# Nanobody mutations against a clostridial nucleotidyltransferase domain protein

The target was a nucleotidyltransferase domain protein from Clostridia.

Target sequence: MNSIHDILLGFSQDVKRILGDKLTKIILYGSYARGEERVNSDIDIMILTTLTEAEIEKVETTVFDLAFDYEMRYFVEISVIIKNEEHFNYWLGALPFYDNVKKEGILING

Starting nanobody, numbered sequentially along the chain: EVQLVESGGGLVQAGGSLRLSCVASGITFSNNAMAWYRQPPGNERDWVATIVEDAIYYADSVKGRFTVSRDNAKNTLYLQMNSLEPEDTATYYCWDGKYKIWGQGTLVTVSS

The predicted pose of the binder on its target:
Amino acid sequence: MNSIHDILLGFSQDVKRILGDKLTKIILYGSYARGEERVNSDIDIMILTTLTEAEIEKVETTVFDLAFDYEMRYFVEISVIIKNEEHFNYWLGALPFYDNVKKEGILING
Amino acid sequence: EVQLVESGGGLVQAGGSLRLSCVASGITFSNNAMAWYRQPPGNERDWVATIVEDAIYYADSVKGRFTVSRDNAKNTLYLQMNSLEPEDTATYYCWDGKYKIWGQGTLVTVSS
């Protein structure tokens, strides 16, 4: 089955294997989370981690390359943002984007 | 085909050291994300460490005691384990994130 959920479960498992216990949450947000997606909509993913910003910079390329592999295999577009979870929680209420992710986001097997 | 083989496991006294190797075949000059996992008897596989290029991340339980290194010329990933504790007893596996494959594992037993 090539459902969007099956694709995201596979992606999430691979992200977990890379990040191990530093991964806290993987959140689907945006049009796919709202049920408003079109055929050419990006799949918007936020990854929350205990890694610091400096550590995130060092792993981002690998996670983006992983997302690219899924894009090429399944003909989808995946947009990934990786953030420190403490930073995300600290700015809840102050940054509308983070509030929207918290409100509308769907937790993908974290 | 790409294959990973771990070695270096064995019986060691608490406080001792072991060096594990994970040799990859079918990969040349690897910059792949690779990880060490371990499976204690009767339990699930637990993350130990990940290497991405030259950055290395460790589980809290092993930080400061375990060191990961990689020798791309030998296609080998290493795990140096120092100050071993009985809780480190497990089968240790390496994982390659590009090919999404596991090795067969090597058993480490730490006696008190």
């Amino acid at each position: 089955m090539n459902s969007i959920h099956d694709i995201l479960l596979g992606f999430s498992q691979d992200v977990k294997r890379i990040l191990g216990d530093k991964l806290t949450k993987i959140i689907l947000y945006g049009s796919y989370a709202r049920g408003e997606e079109r055929v050419n909509s990006d799949i918007d993913i936020m990854i929350l981690t205990t890694l610091t910003e400096a550590e995130i910079e060092k792993v981002e390329t690998t996670v983006f390359d992983l997302a690219f592999d899924y894009e090429m295999r399944y003909f989808v577009e995946i947009s990934v943002i990786i953030k420190n979870e403490e930073h995300f929680n600290y700015w809840l209420g102050a940054l509308p984007f983070y509030d929207n992710v918290k409100k509308e986001g769907i937790l993908i097997n974290g | 085909e790409v294959q990973l083989v771990e070695s270096g496991g064995g019986l060691v006294q608490a406080g001792g050291s072991l060096r594990l190797s994970c040799v990859a075949s079918g990969i040349t000059f690897s910059n792949n994300a690779m990880a060490w996992y371990r499976q204690p008897p009767g339990n699930e596989r637990d993350w130990v460490a990940t290497i991405v290029e030259d950055a290395i991340y460790y589980a809290d339980s092993v930080k400061g005691r375990f060191t990961v290194s990689r020798d791309n010329a030998k296609n080998t990933l290493y795990l140096q384990m120092n100050s071993l504790e009985p809780e480190d007893t497990a089968t240790y596996y390496c994982w390659d994130g590009k090919y999404k494959i596991w090795g067969q594992g090597t058993l480490v037993t730490v006696s008190s």

All structures and binding effects here were computed, and none was measured.

Candidate 1. Y58D and W95Q together were predicted to be very damaging to the starting design, the initial parent. Y58, in CDR2, had only grazed target K22, while W95, in CDR3, had rested against target R17 and I18. The candidate had no reliable pose, and the blame could not be divided.

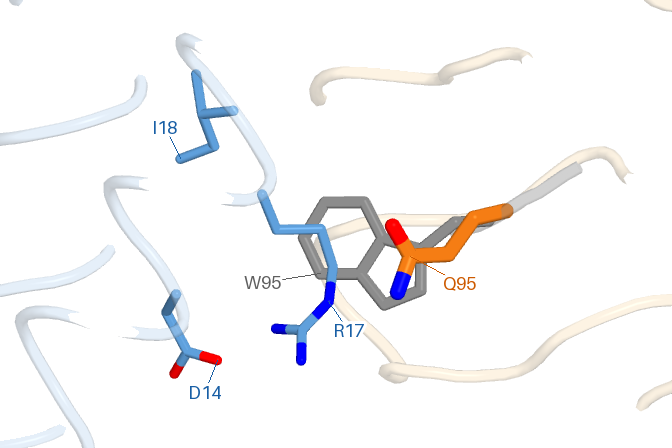
W95Q near target D14, R17 and I18, with the old side chain gray, the new one orange and target residues blue. Dashes in these pictures mark polar contacts in a single prediction; some don't hold up in repeat predictions, and the text doesn't count them.

Candidate 2. With V52S and Y57K, the modelled interface deteriorated sharply. In the parent's CDR2, V52 had touched target V59, while Y57 had lain against target L51 and E55 and hydrogen-bonded to the E55 backbone. No dependable pose emerged, perhaps because polar replacements suited this partly hydrophobic patch poorly.

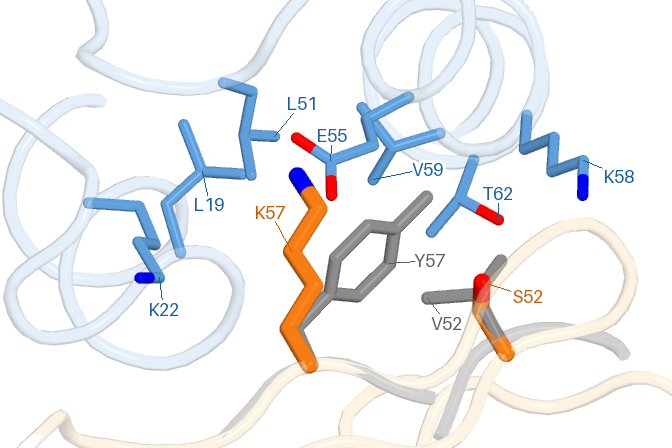
Y57K and V52S overlaid on the parent's pose, near target L51, E55 and V59.

Candidate 3. Y58W was predicted to be harmless, with no real gain, so the parent stayed. Tryptophan only brushed target K22, as tyrosine had, suggesting that a larger ring had little to grip there.

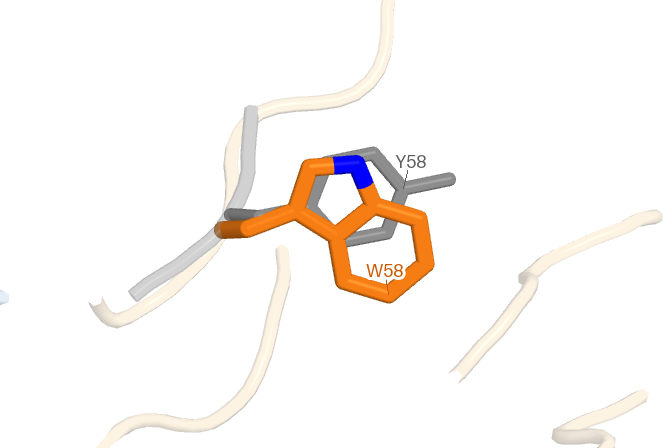
Y58W, with no target residue close enough to be drawn.

Candidate 4. Y57R with A59P was expected to hurt badly, and the model could not place the nanobody with confidence. Arginine put a charge where tyrosine had met target L51. Proline restricted the CDR2 backbone where A59 had skimmed target D21. Either might have been responsible.

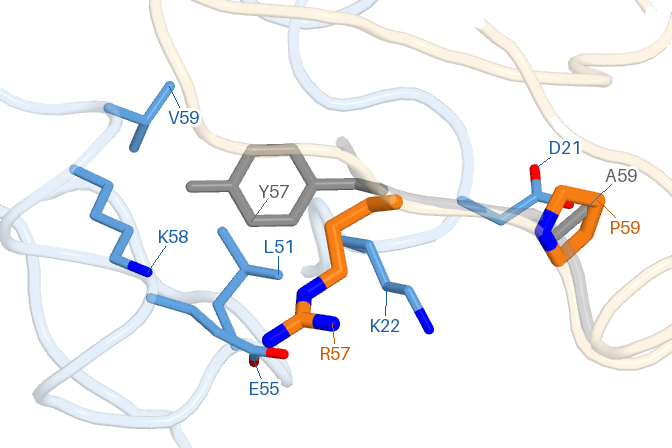
Y57R and A59P overlaid on the parent's pose, near target D21, L51 and E55.

Candidate 5. Y57V was predicted to be harmful. Valine kept target L51 and touched K22, but gave up tyrosine's packing and hydrogen bond with E55. Binder A33 gained target T62, while binder V52 and W102 lost target V59 and R17, respectively. Valine was probably too small to replace the ring.

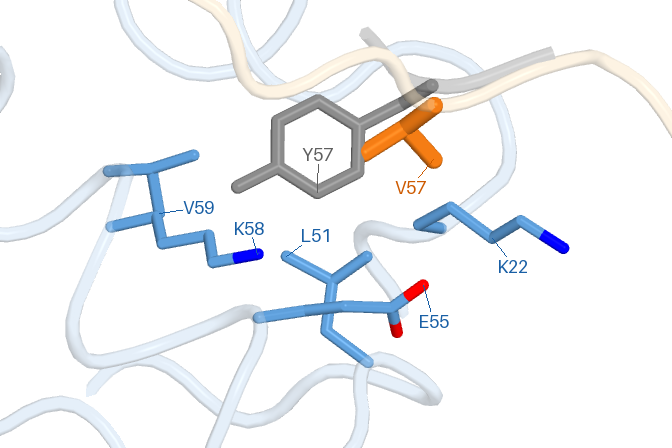
Y57V beside target K22, L51 and E55.

Candidate 6. The modelled interface also deteriorated with Y57Q. Glutamine still touched target L51 and hydrogen-bonded to E55, but offered less nonpolar surface. In the framework, Y37 lost its hydrogen bond to the target R17 backbone and W47 lost target L19. Binder K100 switched its salt bridge from target D14 to D69.

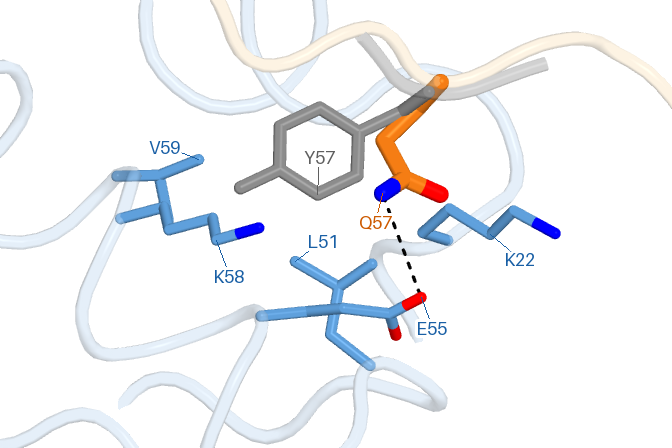
Y57Q beside target L51, E55 and V59.

Candidate 7. T50R and V52I, both in CDR2, were predicted to be severely damaging. T50 had nestled against target I18 and hydrogen-bonded to its backbone, and V52 had met target V59. The larger pair may have crowded this surface, though no trustworthy pose was available to show it.

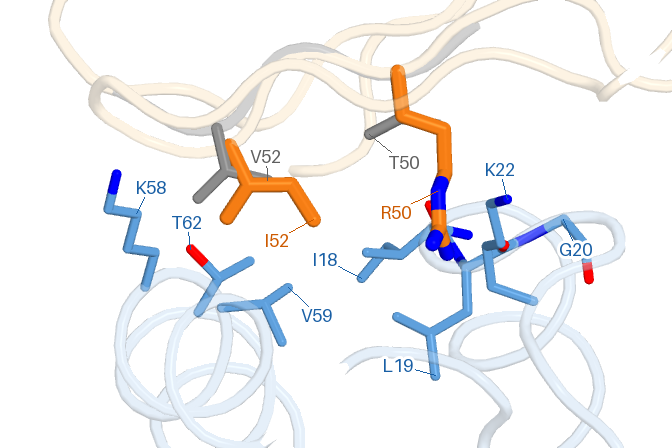
T50R and V52I overlaid on the parent's pose, near target I18 and V59.

Candidate 8. W95Q alone was predicted to be very harmful, leaving no credible pose. This mutation was thus enough to account for candidate 1. Glutamine presumably could not replace the broad ring that had covered target R17 and I18.

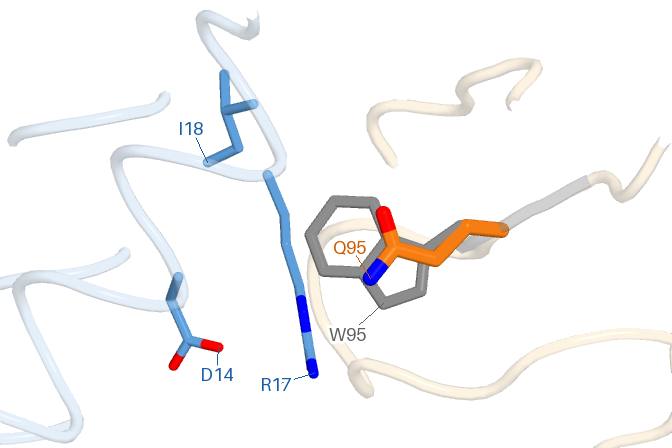
W95Q overlaid on the parent's pose, near target D14, R17 and I18.

Candidate 9. F29I with G97A was predicted to be advantageous, and the pair became the parent. Position 29, in CDR1, made no lasting target contact before or after. In CDR3, alanine's methyl group reached target I18, which glycine had not, although binder K100 now sat near the like-charged target R73. The added packing was a plausible cause, but neither mutation was tried alone.

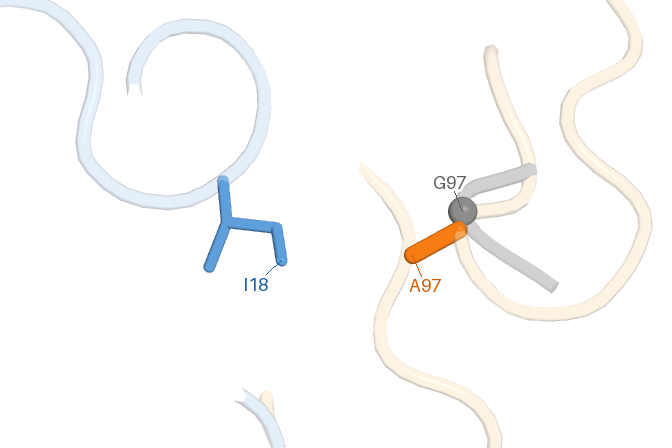
G97A beside target I18.

Candidate 10. The modelled interface improved with Y57I, which was carried forward. Isoleucine gave up tyrosine's contacts with target E55, kept L51 and reached L19, while binder V52 gained target T62. Nonpolar packing against these leucines apparently outweighed the lost hydrogen bond. Valine and glutamine had not reached L19.

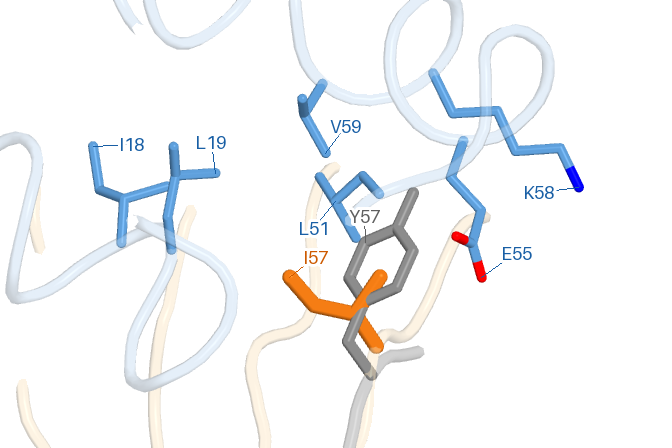
Y57I among target L19, L51 and E55.

Candidate 11. T50M was expected to hurt greatly. Methionine touched target I18 and V59 but lacked threonine's hydrogen bond to the I18 backbone. Binder A33 gained target I18 and binder I57 gained target K22 and E55, while binder V52 and A97 lost target T62 and I18, respectively. The new contacts seemingly could not replace a small, hydrogen-bonding side chain.

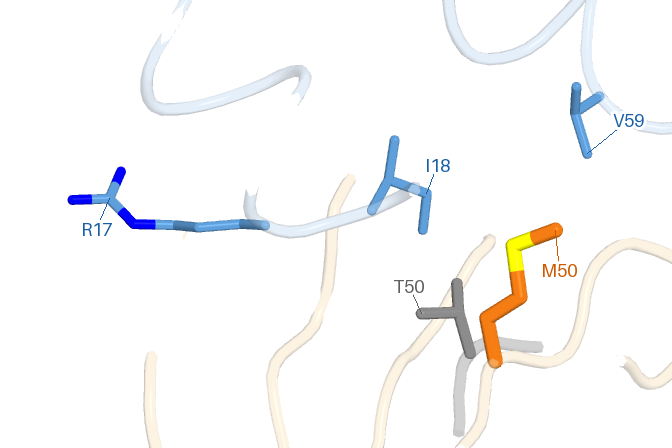
T50M beside target R17, I18 and V59.

Candidate 12. W95Q, now on the updated parent, was predicted to be highly damaging. The pose again became uncertain without tryptophan against target R17 and I18, so the accumulated mutations had not made that ring dispensable.

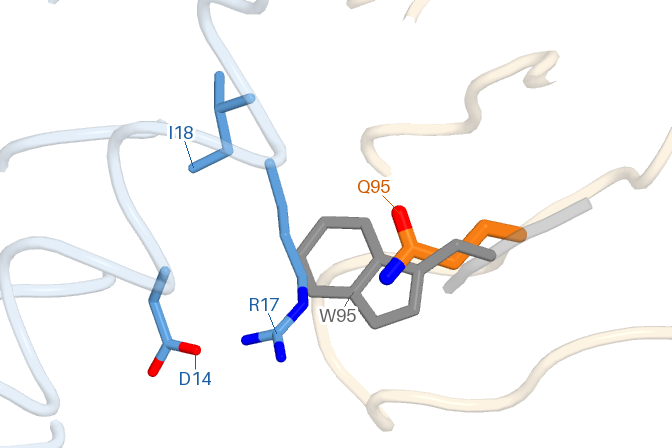
W95Q near target D14, R17 and I18.

Candidate 13. With I57V, the modelled interface deteriorated steeply. Valine, one carbon smaller, held target L51 but lost L19. As in candidate 5, being hydrophobic seemed insufficient without enough reach.

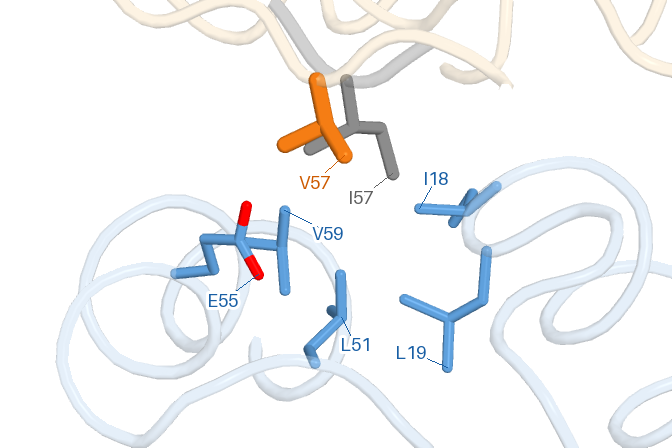
I57V near target L19 and L51.

Candidate 14. A33V with T50Q was predicted to be very harmful and yielded no reliable pose. A33, in CDR1, had only grazed target T62, while T50 had bonded to the target I18 backbone. Longer residues at 50 had fared poorly before, but valine's contribution remained unknown.

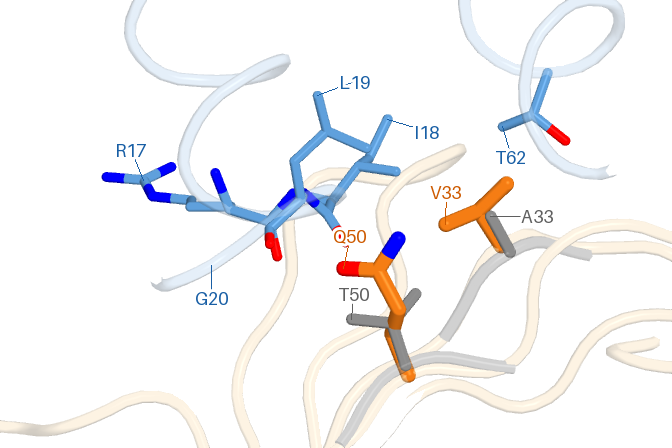
T50Q and A33V overlaid on the parent's pose, near target I18 and T62.

Candidate 15. K100R, in CDR3, was predicted to be tolerated but brought no advantage, so lysine stayed. Arginine preserved the packing and salt bridge with target D14 and lay near the positive target R73. Binder V52 lost target T62 and binder W102 lost target R17, at little apparent cost. Either positive side chain seemed to serve.

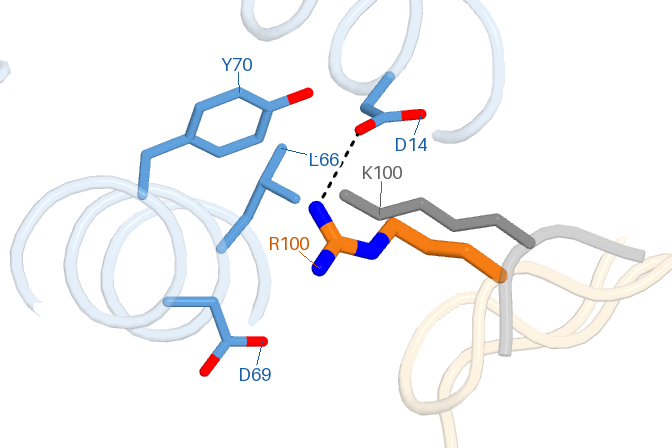
K100R near target D14, D69 and Y70.

Candidate 16. V52H with A55D was expected to hurt severely. V52 had fitted against target V59 and T62, and A55, also in CDR2, against target K58. Aspartate might have paired with that lysine, but no convincing pose formed. Either the bulkier histidine or the new charge could have been at fault.

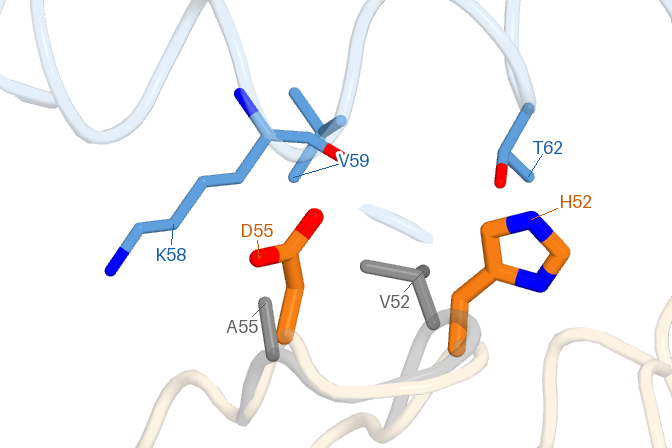
V52H and A55D overlaid on the parent's pose, near target K58, V59 and T62.

Candidate 17. A55L was predicted to be helpful and was kept. Leucine retained target K58 and added target E55, probably by lying along the nonpolar stems of these helical residues. Binder D54 gained a salt bridge to target K58 and binder K100 one to target D69, while binder V52 lost target T62.

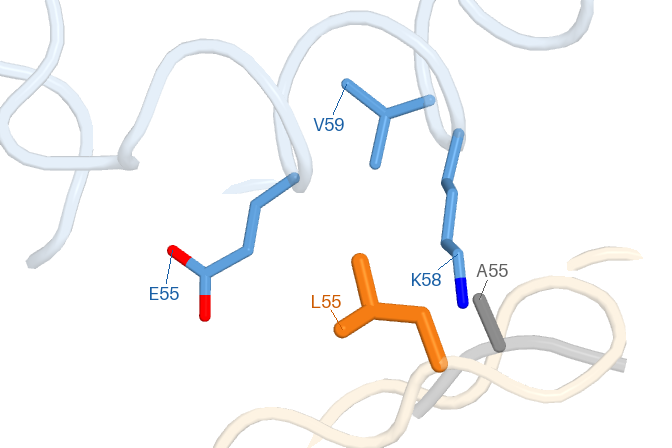
A55L beside target E55, K58 and V59.

Candidate 17 was the best overall, combining F29I, G97A, Y57I and A55L. Its modelled interface was confident and much improved over the start.

Final nanobody: EVQLVESGGGLVQAGGSLRLSCVASGITISNNAMAWYRQPPGNERDWVATIVEDLIIYADSVKGRFTVSRDNAKNTLYLQMNSLEPEDTATYYCWDAKYKIWGQGTLVTVSS

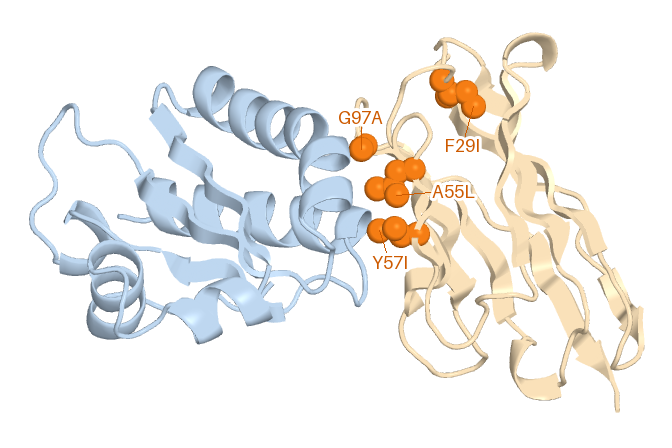
The final complex, with the target pale blue, the binder pale orange and side chains that differ from the start as orange spheres.

Against this target, the predictions favored close packing around its R17 and I18. That meant a large aromatic residue at binder 95 and a small hydrogen-bonding threonine at 50, possibly aided by alanine at 97. In the framework, Y37 bonded to the backbone of target K16 and R17, W102 leaned on R17, and W47 covered the target from L19 to K22, though none of them was varied.

Along CDR2, the predictions favored nonpolar side chains of the right size: leucine at 55 against target E55 and K58, and isoleucine at 57 against target L51. The isoleucine's contact with target L19 did not persist in the final model, so it may be only part of the explanation. V52 stayed against target V59, and its replacements were tried only in pairs. The modelled salt bridges joined binder D54 to target K58, binder D60 to target K22, and binder K100 to target D14 and D69, with arginine also tolerated at 100.

The predictions argued against glutamine at 95, methionine at 50, and valine or glutamine at 57. Other long residues at 50 and positive charges at 57 also looked risky, though that evidence came only from paired mutations.